Q: What surface of the target, an NrdH-redoxin from Bacillaceae, does this nanobody cover?

The target sequence is: MKKEVIIYTTTLCSVCAMVKTFFTNLNIPFQEVNIDFNPLAMVKLVSKTFRLTVPQTNINGEWVFGFNPGLMLEKWNALIK

The starting nanobody is: QVQLVESGGGSVQAGGSLRLSCAASGQTSSIYLMGWFRQAPGKEREGVAALETSDGKPYYADSVKGRFTVSLDNAKNTVYLQMNSLKPEDTALYYCAALNPKRGLGSGGSLAAYWGQGTQVTVSA

The two are predicted to dock like this:
């Protein structure tokens, strides 16, 4: 099983930077998808979540919206079955 | 700029049907997703249905699956929402939205979206 963190962002998003810093400080690798320049990623994101704000973070298949370090850590530590 | 004009709202008894239209005009070639959101009094706005403008692939919120159909007329740049088997809980102001990923936003950002003014749907018991 592969643990995965994907952070959906826009270019000038300070809350997105907070989410990236959170994972960086914990030495947790992540992928960043900047949707300003990626229309397919934008479509995929909104079609799944119906949310129009960033950051949206997928952690091991679970979504966390905005900056929520408690929930981000909980989802990262959850067992993948 | 993109302008969106909704139409087709109205009042209907439970079990009835309505068809909403959303005509898009302006620089529509940059729109990749079009869809419908709704907001009932005292509730947060929620997604209802959307489609990809490239091929019309639809997406639905669980609450409307099997009852609502979203479709696209490329020639008219118009998105439709066919609403069948309407329930009182479908009562809301329905908004058309169009998404363009090239319009990033600042801190705490919202995705760049064009919105219509909304069309009211009222479903009586």
């Amino acid at each position: 099983m592969k643990k995965e963190v994907i952070i959906y962002t826009t270019t000038l998003c300070s809350v997105c930077a907070m989410v990236k810093t959170f994972f960086t400080n914990l030495n947790i690798p992540f992928q960043e998808v900047n949707i300003d320049f990626n229309p397919l990623a934008m479509v995929k994101l909104v079609s799944k979540t119906f949310r129009l704000t960033v950051p949206q973070t997928n952690i091991n298949g679970e979504w966390v919206f905005g900056f929520n370090p408690g929930l981000m850590l909980e989802k990262w530590n959850a067992l993948i079955k | 700029q993109v302008q969106l004009v909704e139409s087709g709202g109205g009042s209907v008894q439970a079990g009835g049907s309505l068809r909403l239209s959303c005509a898009a005009s302006g620089q529509t070639s940059s729109i990749y997703l079009m869809g419908w959101f709704r907001q009932a009094p005292g509730k947060e706005r929620e997604g209802v249905a959307a489609l990809e403008t490239s091929d019309g692939k639809p997406y639905y919120a669980d609450s409307v699956k099997g009852r609502f159909t979203v479709s696209l007329d490329n020639a008219k740049n118009t998105v439709y929402l066919q609403m069948n088997s309407l329930k009182p809980e479908d009562t809301a102001l329905y908004y058309c939205a169009a998404l363009n990923p090239k319009r990033g936003l600042g801190s705490g950002g919202s995705l760049a979206a064009y919105w219509g003014q909304g069309t009211q749907v009222t479903v009586s018991a």

A: It covers a largely hydrophobic patch formed by a helical stretch of the target, including I35, P39, M42, V43, V46 and S47, and the following loop, including F50, L52 and V54. All three CDRs and part of the framework take part. Residues are numbered sequentially along each chain, not by an antibody scheme. Every structure and outcome here is a computed prediction, with nothing measured in the laboratory.

Q: Each mutant is compared with the best design so far, the parent sequence. What do L33D in CDR1 and S107V in CDR3 do?

A: They are predicted to diminish binding greatly, and the mutant has no reliable pose. The binder's L33 rests against target V43 and V46, whereas S107 only grazes target L12. Burying a charged aspartate against two valines is the likelier problem, though the mutations are not separated here.

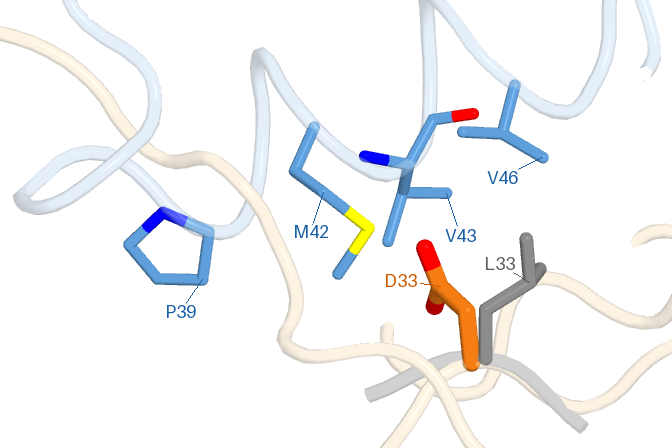
L33D is laid onto the parent's pose near target P39, M42, V43 and V46, with the old side chain gray, the new one orange and target residues blue. Throughout, dashed lines are the polar contacts of just the one model drawn; the discussion ignores those that don't recur across predictions.

Q: What about L33Y, E52R in CDR2 and G109D in CDR3?

A: This mutant ranks far lower, with no trustworthy placement. In the parent, binder L33 and E52 both touch target V43, and G109 forms a backbone-to-backbone hydrogen bond with target V54. A larger ring, a reversed charge or a new charge could each disturb those contacts.

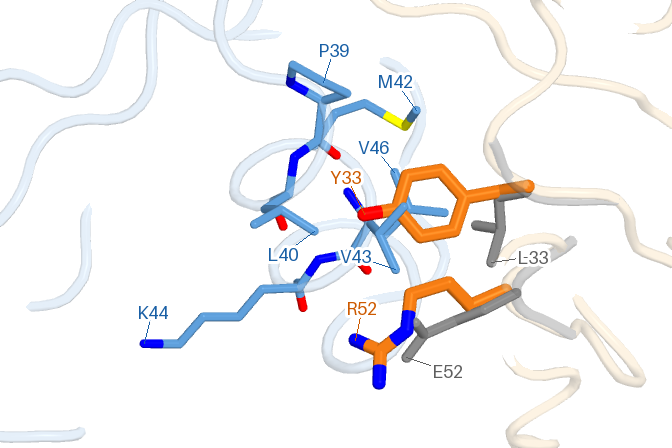
L33Y and E52R are laid onto the parent's pose near target V43, K44 and V46.

Q: And two methionines in CDR3, S107M and G109M?

A: The ranking hardly moves. Binder M107 makes no lasting contact, while M109 keeps the backbone bond to target V54 and adds packing against V15. The binder's G108 also gains a backbone hydrogen bond to target T10. Position 109 can evidently hold a side chain here, but the added contacts bring no net gain.

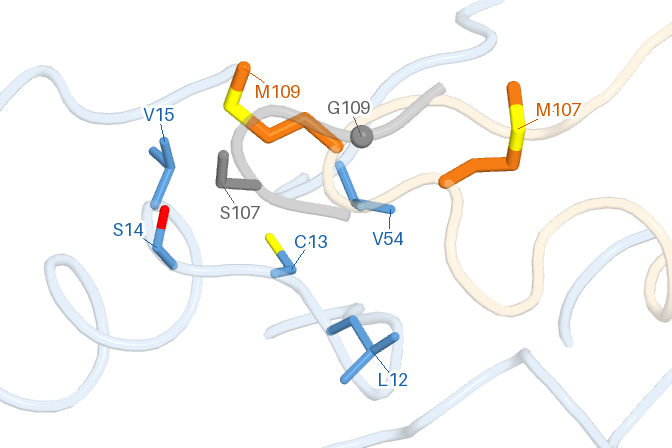
G109M and S107M are shown with target L12, V15 and V54.

Q: How does Y32K in CDR1 fare with G106P and G108P in CDR3?

A: Predicted binding is essentially unchanged. Binder position 32 trades packing on target P39 for a faint touch on V43. P106 brushes target D36 instead of L12, and P108 settles against L12, where glycine had no stable contact. The tyrosine seems dispensable, unless the prolines make up for it.

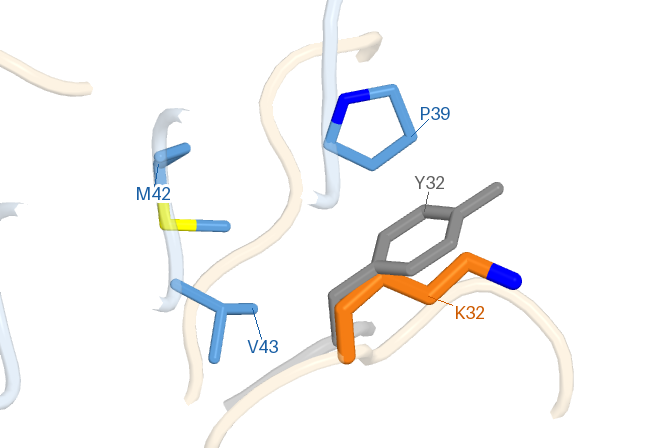
Y32K is shown with target P39, M42 and V43.

Q: What happens with L99N, G104K and G108W, all in CDR3?

A: The mutant ranks much lower and has no dependable pose. Binder L99 normally lies against target M42, V46 and L52, while the two glycines contribute little direct contact. A polar asparagine probably suits that greasy site poorly, although bulk replacing the glycines could also upset the loop.

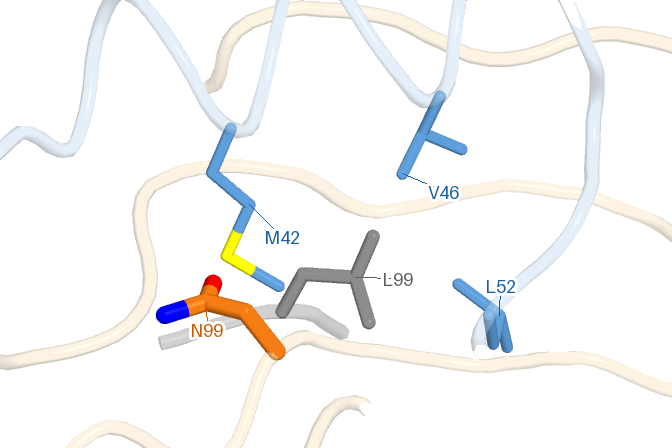
L99N is shown with target M42, V46 and L52.

Q: Does L105M with S107V change anything?

A: It ranks about level with the parent. The binder's L105 only skims target T10 and L12, M105 skims D36 instead, and V107 has no persistent contact. Both positions look peripheral. Tolerance of S107V here also points to L33D as the cause of the earlier drop.

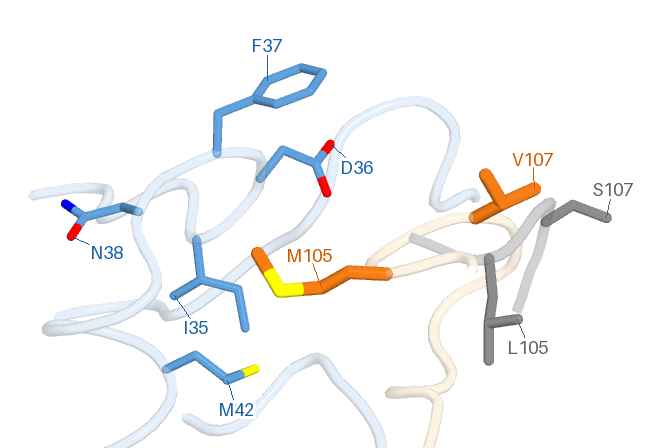
L105M and S107V are shown near target I35, D36 and M42, with the old binder laid onto the new pose.

Q: What about Y59A in CDR2 and P101R in CDR3?

A: The pair is predicted to diminish binding, and the placement becomes uncertain. In the parent, binder Y59 leans on target S47, and P101 on target P39 and M42. Alanine may be too short to reach, or arginine may fit poorly where the compact proline sits.

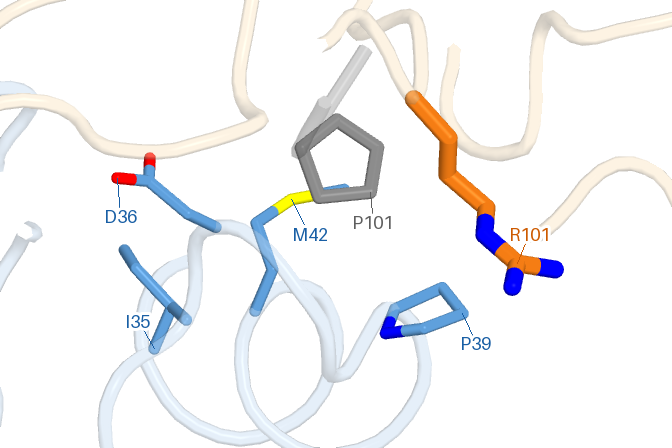
P101R is laid onto the parent's pose near target D36, P39 and M42.

Q: And L33W with L105G?

A: This mutant ranks higher and becomes the parent sequence. Binder W33 keeps leucine's contacts with target V43 and V46, extends to F50 and L52, and hydrogen-bonds to S47. Tryptophan offers both a broad nonpolar face and an NH donor, a good match for a hydrophobic patch with a serine beside it. G105 only brushes target T10 and D36, so W33 is the likelier source of the gain, though it is not tested alone.

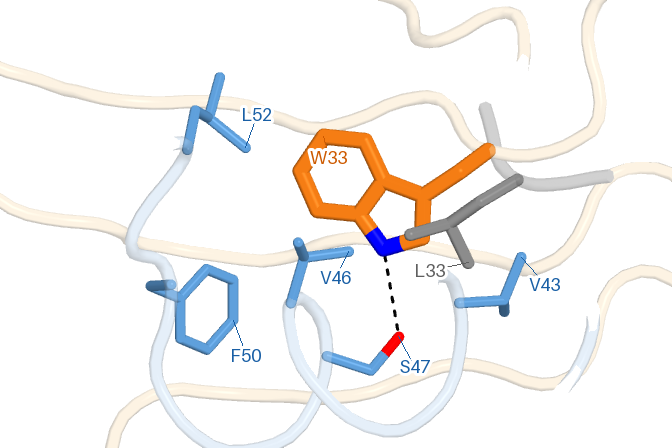
L33W is shown with target V43, V46, S47, F50 and L52.

Q: What do G106L and L111I in CDR3 do?

A: They are predicted to boost binding, and both are carried forward. Binder I111 retains the packing on target I35 and L52 and the backbone bond to L52, and now reaches M42 too. Its branched shape may fit this site better. L106 grazes target L12 just as glycine does. Elsewhere, the binder's E52 gains packing and a salt bridge with target K44, so part of the benefit may be indirect.

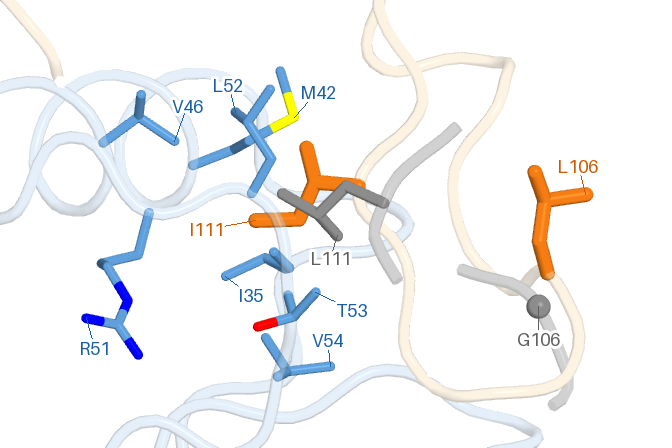
L111I and G106L are shown with target I35, M42, L52 and V54.

Q: How about two lysines, P101K and G104K?

A: Predicted binding stays much the same, so neither is kept. Binder K101 has only a light touch on target P39, where proline packs on P39 and M42. K104 loses glycine's marginal contact with target D36 and forms no steady salt bridge. Its tolerance here shifts suspicion for the earlier drop toward L99N or G108W.

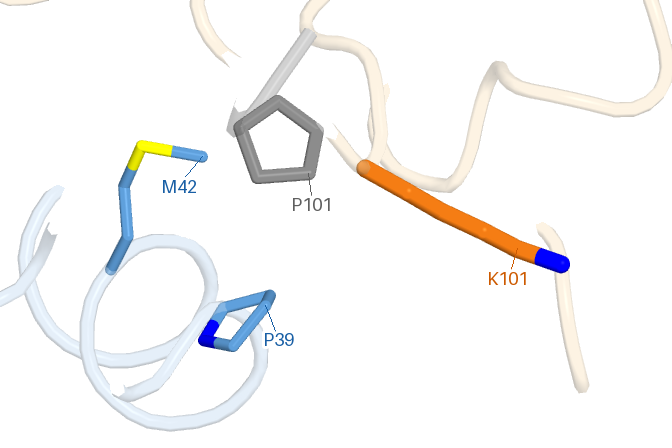
P101K is shown with target P39 and M42.

Q: And A50T in CDR2 with S110N in CDR3?

A: The ranking falls sharply. Binder T50 still touches target F50, and N110, like serine, just brushes target L52 and T53. However, the binder's W33 loses its contact with F50. The larger threonine may crowd that junction, but such modest contact changes do not fully explain the size of the fall.

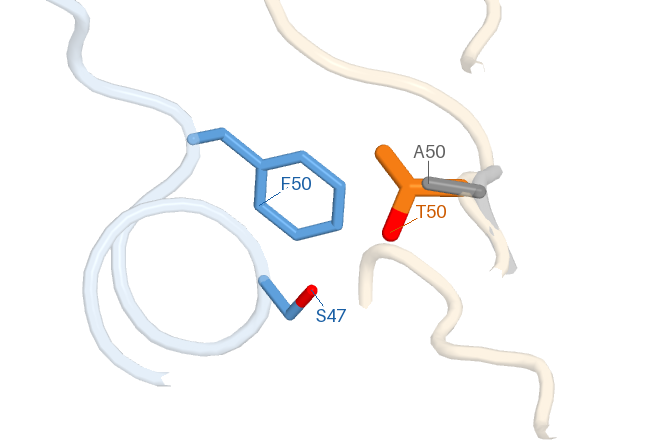
A50T is shown with target S47 and F50.

Q: What comes of Y32V, Y59N and P101K together?

A: They rank higher, and all three enter the parent sequence. Binder V32 packs on target V43 instead of P39, placing a small hydrophobic group against another. N59 keeps the contact with target S47, a polar partner that may suit it. K101 rests on target P39 but gives up M42. P101K brings no gain when paired with G104K, which hints that the other two matter, though the credit cannot be assigned.

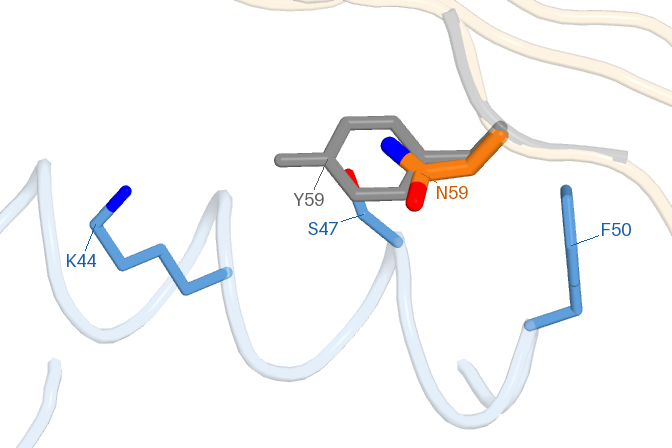
Y59N is shown with target K44, S47 and F50.

Q: What about K101L, G109A and S110D?

A: Predicted binding is greatly diminished, and the pose shifts. Binder L101 still meets target P39, but A109 loses the backbone bond to V54, and D110 lies near the like-charged target D36. The binder's I111 loses both its packing and its backbone bond with target L52, although W33 picks up contact there. Charge repulsion may help dislodge the loop. Since methionine is tolerated at 109 in an earlier parent, added size alone is a weak explanation.

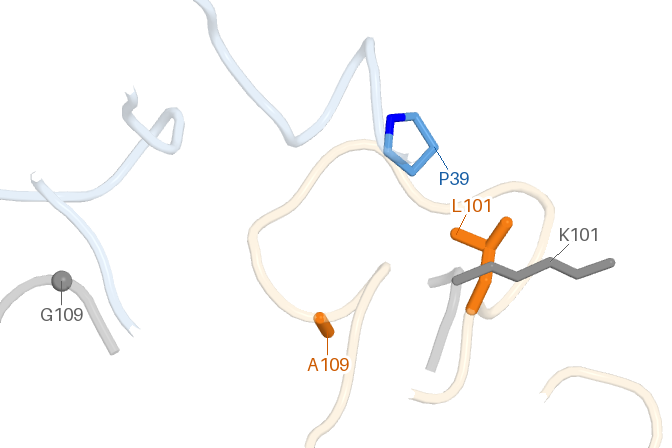
G109A and K101L are shown with target P39, with the old binder laid onto the new pose.

Q: How do A50K, L106Y and G109L fare?

A: They rank far below the parent, with no credible pose. Binder A50 sits against target F50, where a long, charged lysine is probably hard to accommodate. L109 might disturb the backbone bond to target V54, while position 106 has only a glancing contact with L12 to lose.

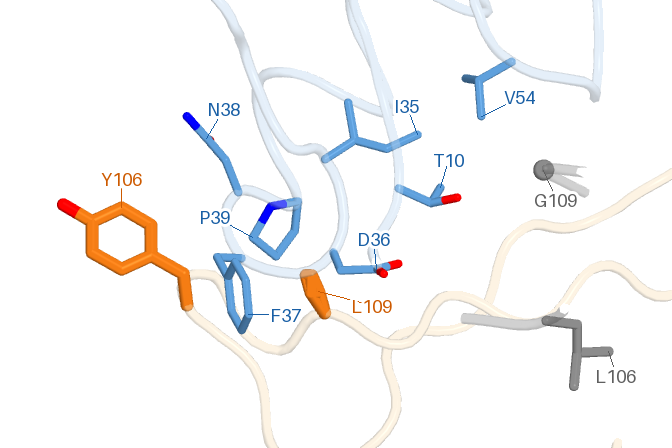
G109L and L106Y are laid onto the parent's pose near target T10, I35, D36 and V54.

Q: And G108L with I111K?

A: A large loss of binding is predicted. Binder K111 gives up isoleucine's contacts with target I35, M42 and L52. L108, replacing a glycine that only grazes V54, takes over those residues and also touches V46, T53 and V54. Binder W33 and L99 gain contact with target L52, but the G109 bond to target V54 and the E52 salt bridge to target K44 disappear. The loop seems to rearrange to keep lysine out of the hydrophobic site, and the new packing does not compensate.

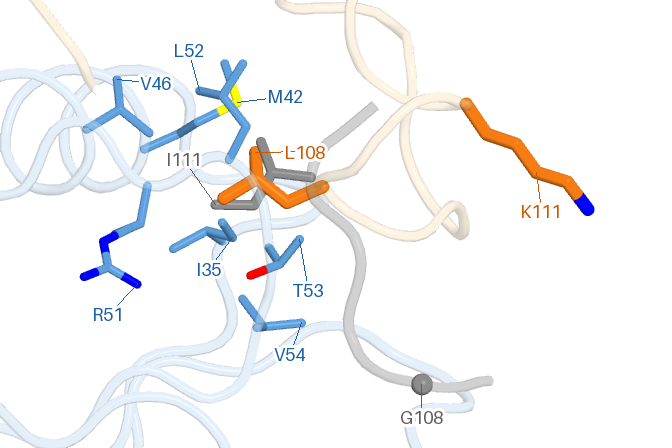
G108L and I111K are shown with target I35, M42, L52 and V54, with the old binder laid onto the new pose.

Q: What do V32Y, N59G and K101W do?

A: This mutant ranks much lower and cannot be placed with confidence. The three binder positions normally touch target V43, S47 and P39, respectively. Tyrosine at 32 is present in earlier parents, so the missing side chain at 59 or the bulky ring at 101 is more suspect.

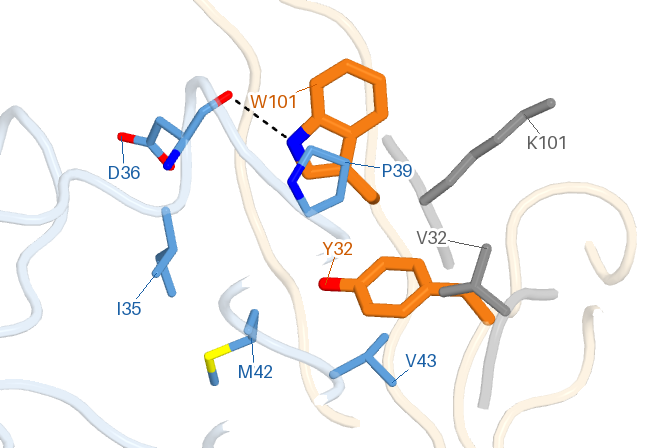
K101W and V32Y are shown with target P39, M42 and V43.

Q: What about two glycines, W33G and S110G?

A: They are predicted to diminish binding. Binder G33 only brushes target V43, losing tryptophan's hold on V46, F50 and S47, while position 110 remains marginal. Binder A50 and N59 gain contacts with target S47, and L99 moves from target M42 to V43, but the framework's F37 loses target L52. The neighbors appear to fill the gap only partly.

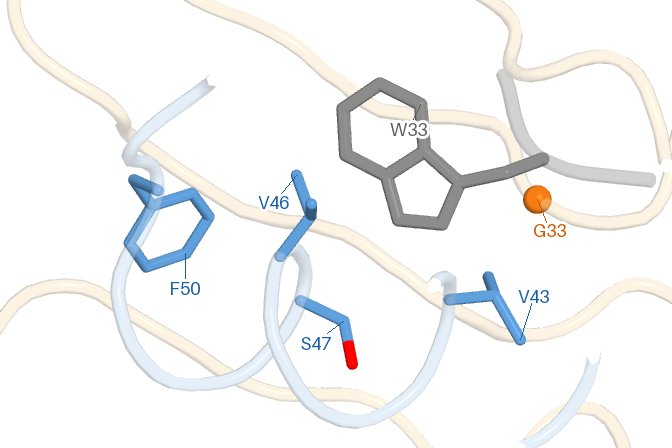
W33G is shown with target V43, V46, S47 and F50.

Q: And K101Y with G109L?

A: The ranking drops steeply, and the pose changes. Binder Y101 stays on target P39, but L109 loses the bond to V54 and only skims D36 and P39. Binder I111 lets go of target L52, backbone bond included, while W33 and L99 gain contact with it. This resembles the mutant carrying G109A, suggesting that the loop's backbone pairing matters, though both mutants also alter position 101.

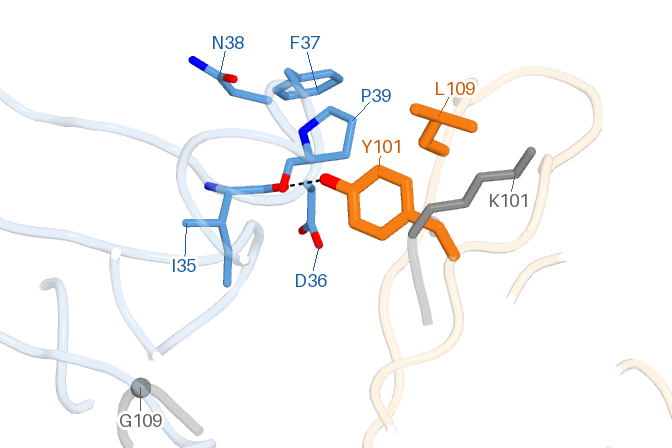
G109L and K101Y are shown near target I35, D36 and P39, with the old binder laid onto the new pose.

Q: Which design is best overall?

A: The parent sequence carrying Y32V, L33W, Y59N, P101K, L105G, G106L and L111I. It ranks far higher than the start, and its predicted interface is moderately confident.

Its sequence is: QVQLVESGGGSVQAGGSLRLSCAASGQTSSIVWMGWFRQAPGKEREGVAALETSDGKPNYADSVKGRFTVSLDNAKNTVYLQMNSLKPEDTALYYCAALNKKRGGLSGGSIAAYWGQGTQVTVSA

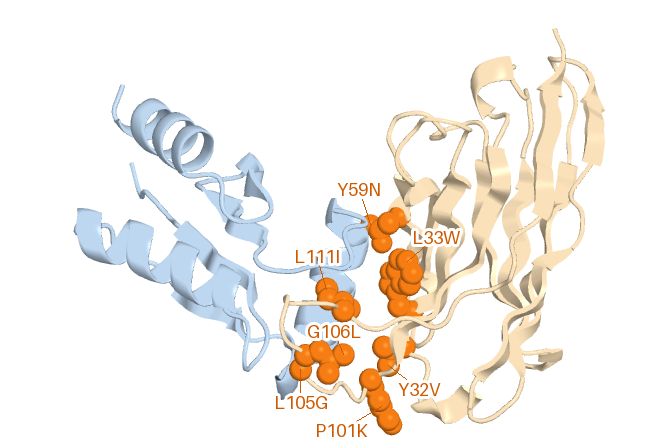
The whole final complex is shown with the target pale blue, the binder pale orange and the side chains that differ from the start as orange spheres.

Q: What does this target want from a binder?

A: The predictions favor a hydrophobic center. On the binder, that means tryptophan at 33 over target V43, V46 and F50, with a hydrogen bond to S47; leucine at 99 against target M42 and V46; and isoleucine at 111 against target I35, M42 and L52. Framework F37 and W115 also cover target L52, and a small alanine at 50 suits target F50.

They also favor keeping the backbone bonds from binder 109 and 111 to target V54 and L52, with glycine the safest choice at 109. Around the rim, the best design places V32 on target V43, N59 on S47 and K101 on P39, with salt bridges from binder E52 to target K44 and from binder R103 to target D36. Binder positions 104 to 107 appear more forgiving.

The predictions disfavor mutants with charged or small polar residues at 33, 99 or 111, larger residues at 50, very short ones at 33 or 59, aromatic rings at 101, or an acid near target D36. These cautions are inferences from combined mutations, but extra packing repeatedly fails to make up for losing the CDR3 backbone bonds.